Researcher: How does a small binder hold a helical surface crowded with lysines, where a few acids and some greasy patches sit between the positive charges? Acids on the binder can pair with the lysines, but they may also meet the target's own acids, and any charge pushed against a greasy patch loses its water for little return. The target here is a DUF4142 domain-containing protein from a bacterium, and the binder is a nanobody. Both chains are numbered sequentially as shown.

Target: MKSSLLAASLLALVVTASAQTKVDISADGRPSRISAPKKGLNTQDKMSVMNAKVANLFEIKTSEIALKRGQNAWTKQFAKDMIKEHSAAHEELRLIAKQKGVMLDKRLPKPQMAILRKLETCPRAQFDAMYRQVQIMGHKETAMKFEKGIKGGNDGDVKGYLIKMLPAVKMHLKAAEMKMTMKM

Starting nanobody: QVQLQESGGGLVQPGGSLRLSCAASGRPFDIYAFSWFRQAPGKEREFVATAMLDGGETFYADSVQGRFTVSRDNAKNTVYLQMNSLKPEDTAVYYCAIVRRESRLSGRWYWGQGTQVTVSS

In silico complex, binder last:
Amino acid sequence: MKSSLLAASLLALVVTASAQTKVDISADGRPSRISAPKKGLNTQDKMSVMNAKVANLFEIKTSEIALKRGQNAWTKQFAKDMIKEHSAAHEELRLIAKQKGVMLDKRLPKPQMAILRKLETCPRAQFDAMYRQVQIMGHKETAMKFEKGIKGGNDGDVKGYLIKMLPAVKMHLKAAEMKMTMKM
Amino acid sequence: QVQLQESGGGLVQPGGSLRLSCAASGRPFDIYAFSWFRQAPGKEREFVATAMLDGGETFYADSVQGRFTVSRDNAKNTVYLQMNSLKPEDTAVYYCAIVRRESRLSGRWYWGQGTQVTVSS
């Protein structure tokens, strides 16, 4: 209980805060001035950052499997789109997390890891249908969590990220539900 | 590009009201959200309110809930912030911001220059 977890958390917070004092990049790419110390995130805002991390990394990893194992054209194109868009979204999230002193690792929760194993091992004939259902359920959950974070959070940069990403998440969901090619 | 023009700021006594306007021009197509943020001297920029295009949902910061109302006029590409029961702690530069779709999955924030709101007794 008095273990390395506590020491690691303290070290990460201090290093992240120190690295941010001179040059900040806001979530929208606009440089921030350092006229006031940034406040730490409240519980909902921390949860929102972690939920966004899980959403982005899970989308990327499931879609990487789909590039290898996907059978039909819709699956392959959707996977390409998910990797591209969620990689960009995750890089933006990393910048916010750095500004706010939140450490992001690449680990996923056990439920997500179990789904990745199922996608990797299911018969190829079942892959496309399973991938599509994973996309539907995952995007529904993400939309719900982002709405909660917009409503309940206080941090402007975190809320700005969620507000920006929520419409894209809903568009992904509709595309998966209807098996549509997403177009500009 | 999209340009945002804010108006309606000014000096008001506590308990008073102001209505901010923000008109989007240039290429204001594919707007996902209209939002207001504010920044007081020596403080971080904070979220105030947003109106989501999809579904019509509105969201407010706790500090303004029940006092401020965001609305929009789609025909004019204009968003409004009605601010009632103003308090000295509402004093800030208020920024209009929009999210415009840049690709199938991503958006980009566009920001106005800000309008000053001062609430003083």
């Amino acid at each position: 209980m008095k273990s390395s977890l506590l020491a690691a958390s303290l070290l990460a917070l201090v290093v992240t805060a120190s690295a941010q004092t001179k040059v900040d990049i806001s979530a929208d790419g606009r440089p921030s001035r350092i006229s006031a110390p940034k406040k730490g995130l409240n519980t909902q805002d921390k949860m929102s950052v972690m939920n966004a991390k899980v959403a982005n990394l899970f989308e990327i990893k499931t879609s990487e499997i789909a590039l290898k194992r996907g059978q039909n054209a819709w699956t392959k194109q959707f996977a390409k789109d998910m990797i591209k868009e969620h990689s960009a979204a995750h890089e933006e999230l990393r910048l916010i997390a750095k500004q706010k002193g939140v450490m992001l690792d690449k680990r996923l929760p056990k439920p997500q890891m179990a789904i990745l194993r199922k996608l990797e091992t299911c018969p190829r004939a079942q892959f496309d249908a399973m991938y599509r259902q994973v996309q539907i359920m995952g995007h529904k959950e993400t939309a719900m969590k982002f709405e909660k974070g917009i409503k309940g959070g206080n941090d402007g940069d975190v809320k700005g990220y969620l507000i920006k990403m929520l419409p894209a998440v809903k568009m992904h969901l509709k595309a998966a539900e209807m098996k549509m090619t997403m177009k500009m | 590009q999209v340009q945002l023009q804010e108006s309606g700021g000014g000096l008001v006594q506590p308990g008073g009201s102001l209505r901010l306007s923000c008109a989007a021009s240039g290429r204001p197509f594919d707007i996902y959200a209209f939002s207001w943020f504010r920044q007081a001297p020596g403080k971080e920029r904070e979220f105030v309110a947003t109106a989501m295009l999809d579904g019509g949902e509105t969201f407010y910061a706790d500090s303004v809930q029940g006092r401020f109302t965001v609305s929009r006029d789609n025909a004019k590409n204009t968003v409004y912030l009605q601010m009632n029961s103003l308090k000295p702690e509402d004093t800030a530069v208020y920024y209009c911001a929009i999210v415009r779709r840049e690709s199938r999955l991503s958006g980009r924030w566009y920001w106005g220059q800000g309008t000053q709101v001062t609430v003083s007794s």

What does the starting interface look like, and how far can we trust it?

Modeller: Everything I say about binding, structures and rankings alike, comes from a structure prediction model; none of it has been measured in a laboratory. In the starting model, the binder's CDR2 lies over the target's I150, I163, L166 and P167, with E57 between the target's E147 and K170. In CDR3, W109 rests against the target's I163 and K164, L105 sits by E85, H172 and M182, and R104 pairs with D81. This start is the first current lead.

Researcher: Take CDR3 first. What does V99D+L105Y do?

Modeller: The variant ranks far worse, so the current lead stays. Before the edits, V99 touches the target's K164, and L105 nestles among E85, H172 and M182. Afterwards the model can't settle on a placement, so there are no new contacts to read. The two edits arrive together, and neither can be blamed alone.

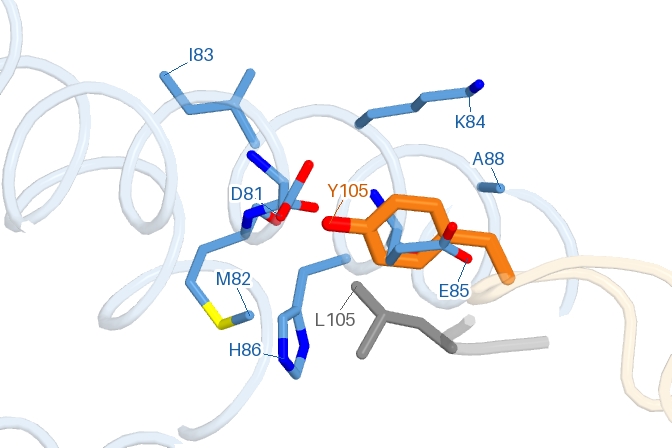
L105Y from the paired variant, laid onto the earlier design's pose, with the old side chain gray, the new one orange and the target's D81, M82 and E85 among the residues in blue. The close-ups each come from a single predicted structure, whose polar contacts are dashed; the description keeps to bonds found in a majority of the models.

Researcher: And S35E+G107R, one edit in CDR1 and one in CDR3?

Modeller: This pair is predicted to be severely damaging and isn't kept. S35 only grazes the target's I163, while G107 uses its backbone to hydrogen-bond K164. Neither contact survives in a pose the model trusts. One plausible reason is charge: the edits bring an acid near a greasy isoleucine and an arginine near a lysine. The pair doesn't show which matters more.

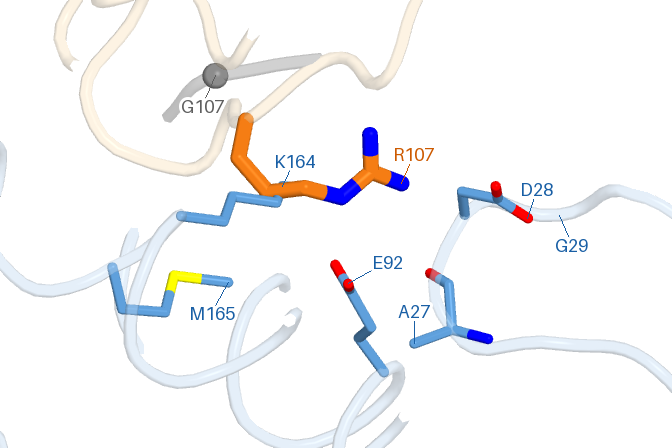
G107R laid onto the earlier design's pose, near the target's D28, E92 and K164.

Researcher: What if L105Y is made alone?

Modeller: On its own, L105Y still ranks far worse, and the current lead is unchanged. So this edit is enough to cause a large drop in this design, though V99D's own share remains unknown. The leucine's contacts with the target's E85, H172 and M182 are lost along with a dependable pose. Perhaps the larger tyrosine doesn't fit this arrangement, but the prediction can't confirm it.

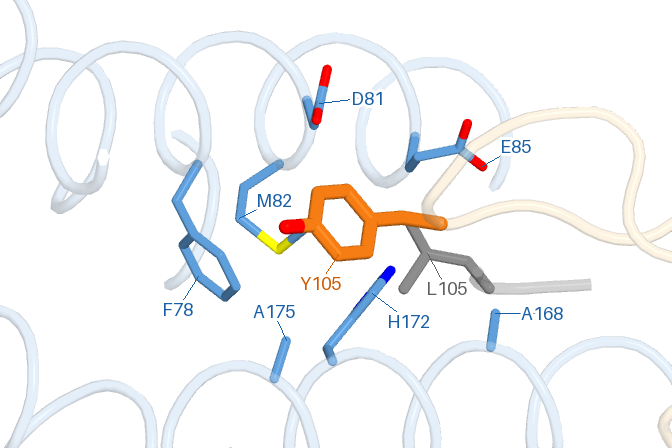
L105Y as a single edit, near the target's D81, E85, H172 and M182.

Researcher: Now T50V+R101Y, which spans CDR2 and CDR3?

Modeller: Affinity is expected to fall sharply, so neither edit is carried forward. T50 starts against the target's I163 and R101 against M184. Valine and tyrosine could both suit greasy neighbors, so the old contacts don't explain the loss. The model offers no reliable placement that might, and the edits aren't separated.

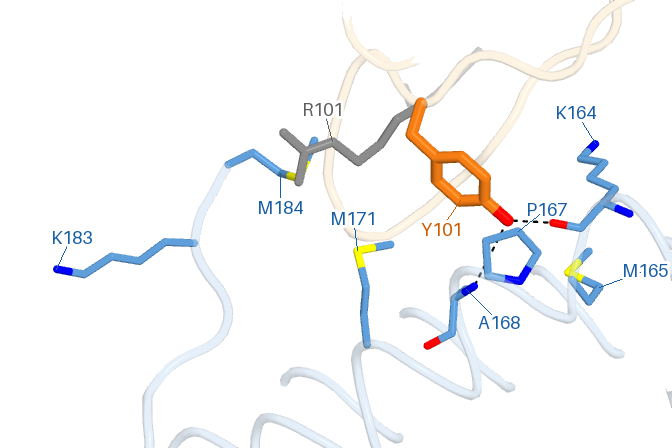
R101Y near the target's M171, K183 and M184.

Researcher: What about R108K in CDR3?

Modeller: It is predicted to be tolerated, ranking about level with the current lead, which stays as it is. R108 makes only slight contact with the target's K164, and K108 does the same. The positive charge is kept at a spot that contributes little, which probably explains why so little changes.

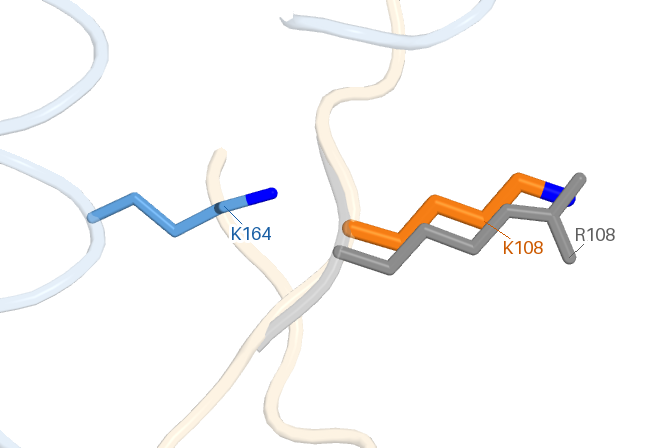
R108K beside the target's K164.

Researcher: And L105R+S106Y, at neighboring CDR3 positions?

Modeller: The pair is computed to be highly unfavorable and is dropped. L105 loses its place by the target's E85, H172 and M182, and S106 loses the hydrogen bond its backbone makes to E85. An arginine might have paired with E85, but no trustworthy pose shows it. Two much larger side chains side by side may be hard to fit, though their effects can't be told apart.

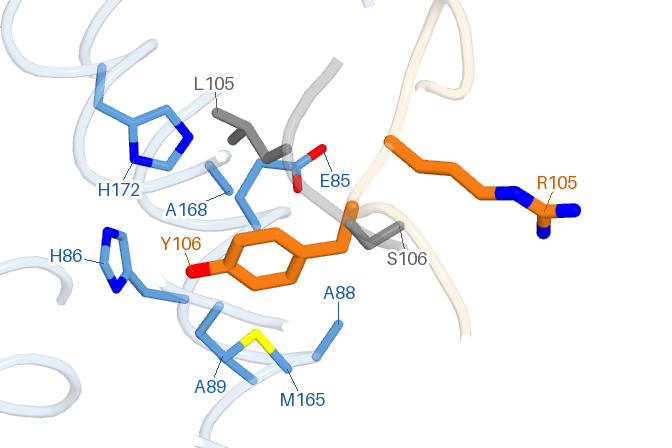
L105R and S106Y near the target's E85, A168 and H172.

Researcher: E57 in CDR2 sits between an acid and a lysine. What does E57K do?

Modeller: E57K ranks better and becomes the current lead. The old glutamate pairs with the target's K170 but sits close to E147, which has the same charge. The new lysine reverses this, pairing with E147 and sitting close to K170. Meanwhile the binder's D54 picks up a salt bridge with K170, so both target charges now have a partner. That is the likely gain, even though E44 loses its hydrogen bond to the backbone of K39.

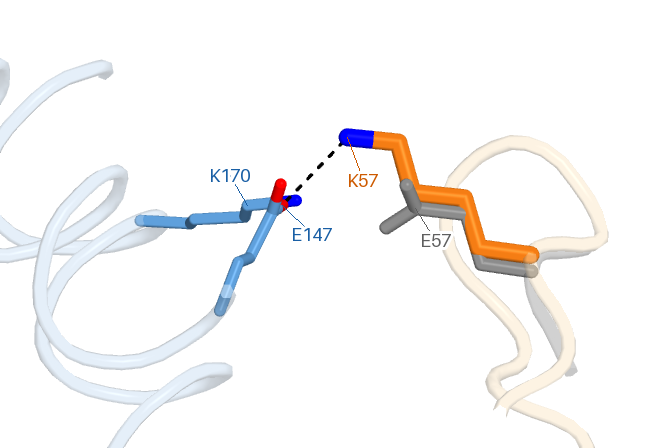
E57K between the target's E147 and K170.

Researcher: On this new lead, what does T50E do?

Modeller: T50E is predicted to be very damaging, so T50 stays. The threonine rests against the target's I163, and the glutamate leaves the model without a convincing pose. An acid facing that greasy side chain would lose water without an obvious partner, which is a reasonable inference for this edit.

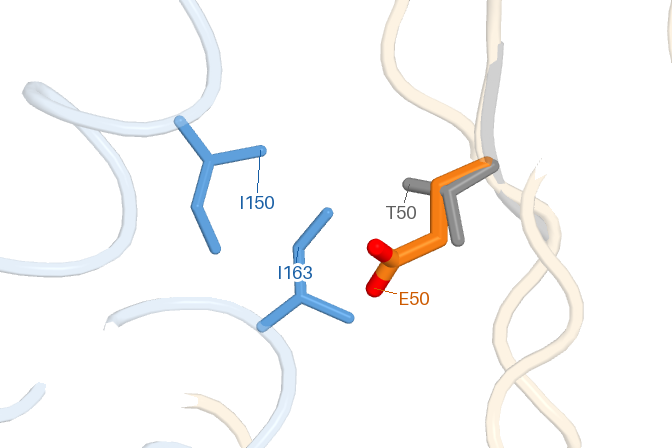
T50E laid onto the earlier design's pose, near the target's I150 and I163.

Researcher: And A33E, in CDR1?

Modeller: It ranks far worse and is set aside. A33 makes only light contact with the target's I163, so little direct contact is at stake. The likelier trouble is what arrives, a larger, charged side chain in a small, greasy setting. Again the model can't place the variant with confidence.

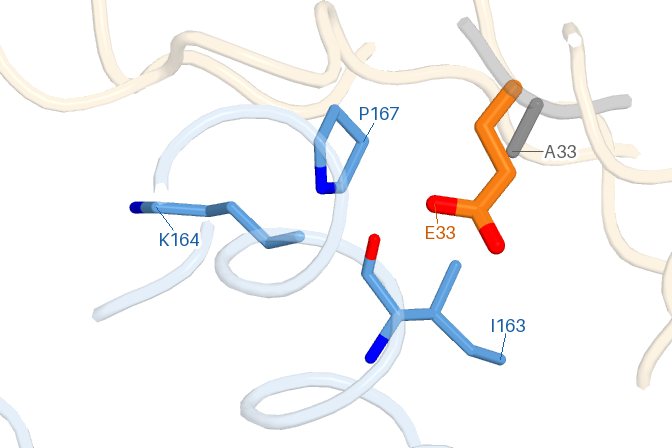
A33E laid onto the earlier design's pose, near the target's I163, K164 and P167.

Researcher: What happens with W109A in CDR3?

Modeller: The modelled interaction gets much weaker, and the current lead keeps its tryptophan. W109 covers the target's G160, I163 and K164, and its side chain hydrogen-bonds to the backbone of G160. Alanine is too small to replace that. In the new model the binder sits elsewhere, with A109 near the target's T21 and V23, which suggests that the tryptophan helps hold the original site.

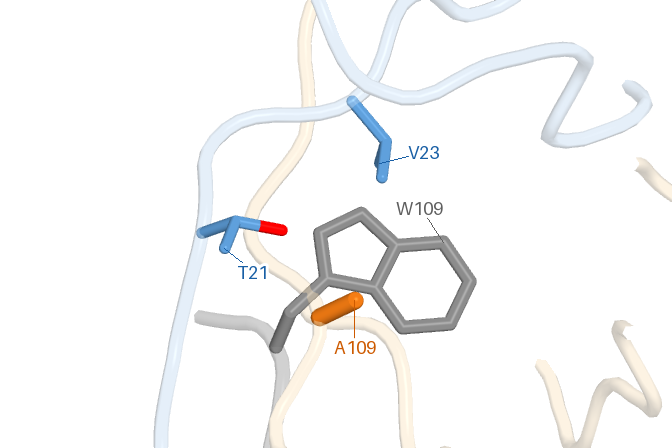
W109A, with the old binder laid onto the new pose, near the target's T21 and V23.

Researcher: The lead has changed since L105Y was last tried. What does the edit do now?

Modeller: Here L105Y ranks better, and it joins the current lead. In the design carrying K57, L105 has no steady contact with the target, so there is less to lose. The pose shifts, and Y105 reaches the target's D81, M82, E85, M171, H172 and M182. A large aromatic ring with a polar end plausibly suits that mixed pocket. The same edit fails on the starting design, so its value depends on the surrounding pose.

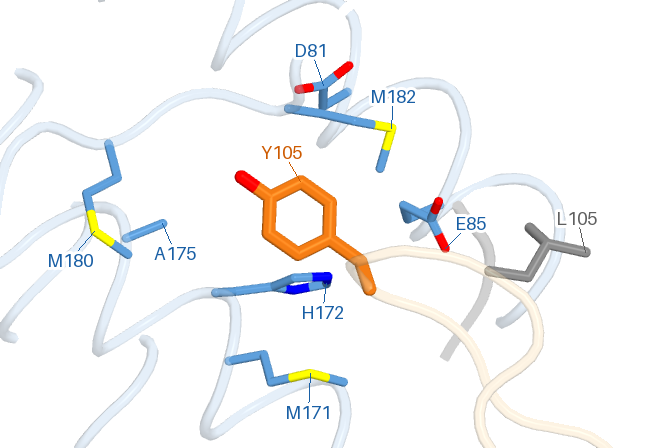
L105Y, with the old binder laid onto the new pose, near the target's D81, E85, H172 and M182.

Researcher: Next, F59W in CDR2 together with R104M in CDR3?

Modeller: The pair is expected to reduce affinity strongly, and it isn't adopted. W59 keeps F59's contacts with the target's I150 and K151 and adds E147. M104 still touches M182 and gains M171, but it can't replace the hydrogen bond from R104's side chain to the backbone of T181. That loss may contribute, but the pose also shifts and the edits aren't separated.

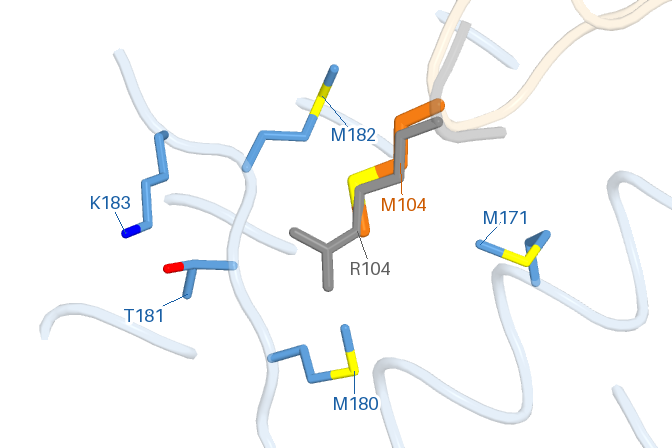
R104M near the target's M171, T181 and M182.

Researcher: Back in CDR2, what about M52F+G55D?

Modeller: Together they are predicted to be advantageous, and both enter the current lead. M52 touches only the target's P167, whereas F52 spreads over I150, I163, L166 and P167. G55 has no steady contact, while D55 pairs with K170, though it also sits near the like-charged E147. More greasy contact and a new charge pair could each help, but the variant doesn't divide the credit.

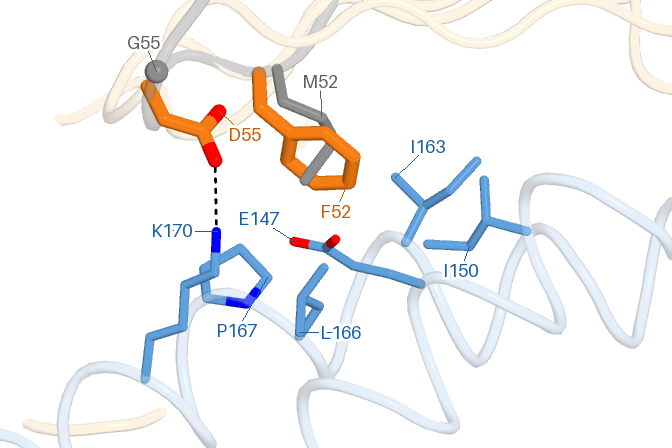
M52F and G55D near the target's E147, I163, P167 and K170.

Researcher: And Y32L+S106G, across CDR1 and CDR3?

Modeller: This variant ranks better, so both edits are kept. L32 holds the same target neighbors as Y32, P167 and M171, and G106 touches E85 as lightly as S106 does. The visible gain is elsewhere: R104's side chain now hydrogen-bonds to the backbone of M182. That may be part of the improvement, but it can't be assigned to either edit.

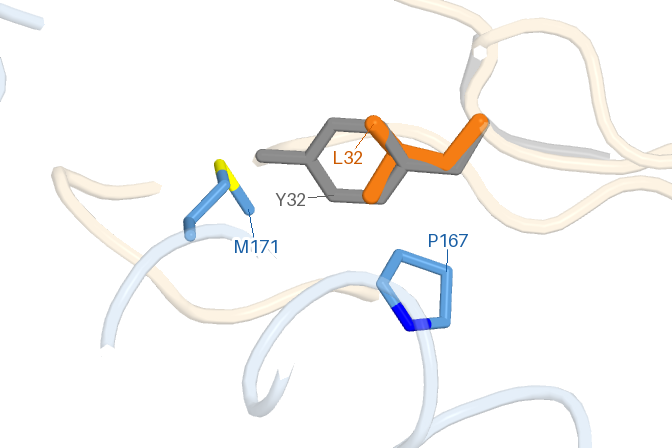
Y32L, with the old binder laid onto the new pose, near the target's P167 and M171.

Researcher: D54 pairs with a lysine. What does D54E do?

Modeller: The change is close to neutral, and the current lead keeps D54. Either acid forms a salt bridge with the target's K170, so the key charge survives the longer side chain. K57 does come near the like-charged K170 in this model, without a clear effect on the ranking.

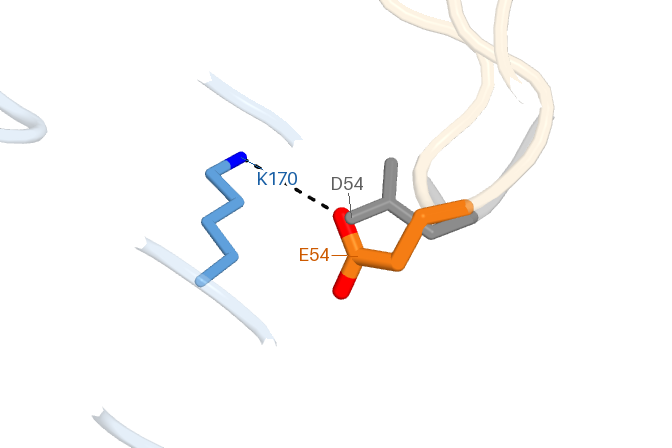
D54E beside the target's K170.

Researcher: What about F52L+L53V, also in CDR2?

Modeller: The pair ranks about the same as the current lead, which isn't replaced. That is surprising from the contacts: F52 covers the target's I150, I163, L166 and P167, but L52 only skims L166 and K170. Position 53 has no steady contact before or after. The contacts don't explain why so little is lost, so F52's broad coverage shouldn't be called essential.

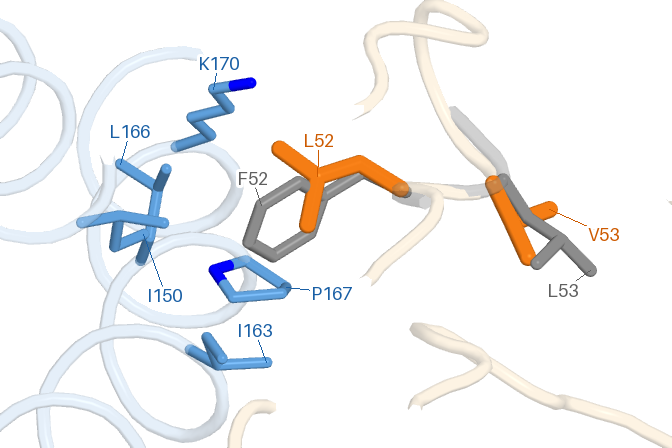
F52L and L53V near the target's I150, I163, L166 and P167.

Researcher: And V99A+Y105L, which trims two CDR3 side chains?

Modeller: It is computed to be strongly unfavorable, and the lead stays put. A99 loses V99's contact with the target's K164. L105 keeps E85 but gives up D81, M171, H172, A175 and M182. R104 gains a salt bridge with E85, yet R101 loses its hydrogen bond to the backbone of K183. Less side chain at the interface is a likely cause, with the two edits' shares unresolved.

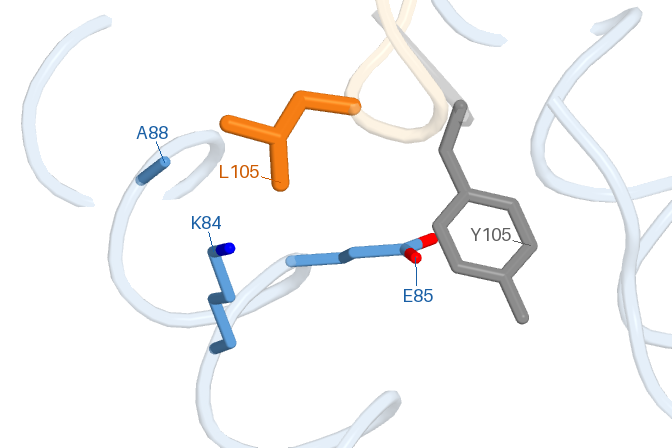
Y105L, with the old binder laid onto the new pose, near the target's K84, E85 and A88.

Researcher: Then S35R, in CDR1?

Modeller: S35R ranks far worse and is rejected. S35 has only a faint contact with the target's I163, and the arginine leaves no placement the model trusts. A large charged side chain probably doesn't suit this small position. S35E, tried earlier alongside G107R, fits the same reading but doesn't prove it.

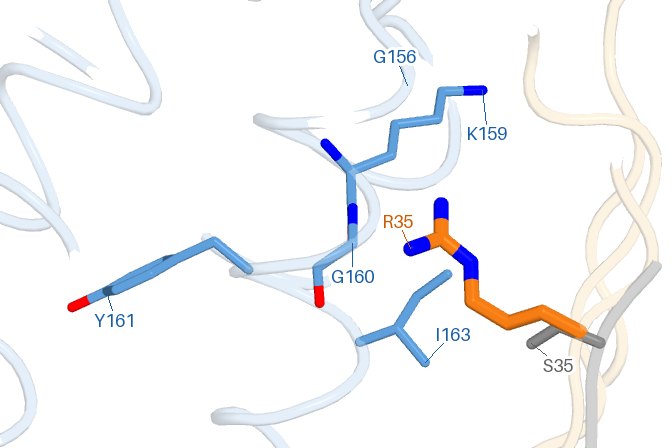
S35R laid onto the earlier design's pose, near the target's G156, K159 and I163.

Researcher: Which design stands as the overall best?

Modeller: The current lead after S35R is the best, carrying Y32L+M52F+G55D+E57K+L105Y+S106G. It ranks far better than the start, and its interface is predicted with confidence, though real binding remains unknown.

Final nanobody: QVQLQESGGGLVQPGGSLRLSCAASGRPFDILAFSWFRQAPGKEREFVATAFLDDGKTFYADSVQGRFTVSRDNAKNTVYLQMNSLKPEDTAVYYCAIVRRESRYGGRWYWGQGTQVTVSS

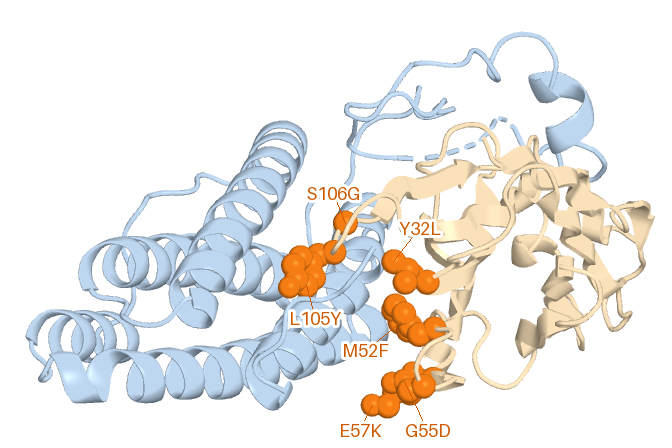
The whole final complex, with the target pale blue, the binder pale orange and the side chains that differ from the start as orange spheres.

Researcher: So what does this target want from a binder?

Modeller: The predictions favor matching charges in CDR2. K57 answers the target's E147, while an acid at 54, either D or E, answers K170. D55 adds another partner for K170, but its benefit is tied to M52F. At 52, a greasy side chain seems suitable, and F and L rank alike in the one comparison, which also includes L53V.

In CDR3, the predictions favor keeping W109 over the target's G160, I163 and K164, since alanine there is costly by itself. Y105 suits the pocket around E85, H172 and M182 only in the right context: it hurts the starting design and helps once K57 is present. R104 looks worth keeping for its pairing with D81 and its hydrogen bond to the backbone of M182, though its only replacement was tested alongside F59W. R108 can become lysine with little effect.

What to avoid is clearest near the target's I163: a glutamate at 33 or 50, or an arginine at 35, is predicted to be very damaging. Positions 99, 101 and 107 were changed only in pairs, so their own needs remain open, as do the separate merits of L32 and G106. The broader lesson is to give each exposed charge an opposite partner, keep charge away from the greasy patch, and retest a failed edit when the pose around it changes.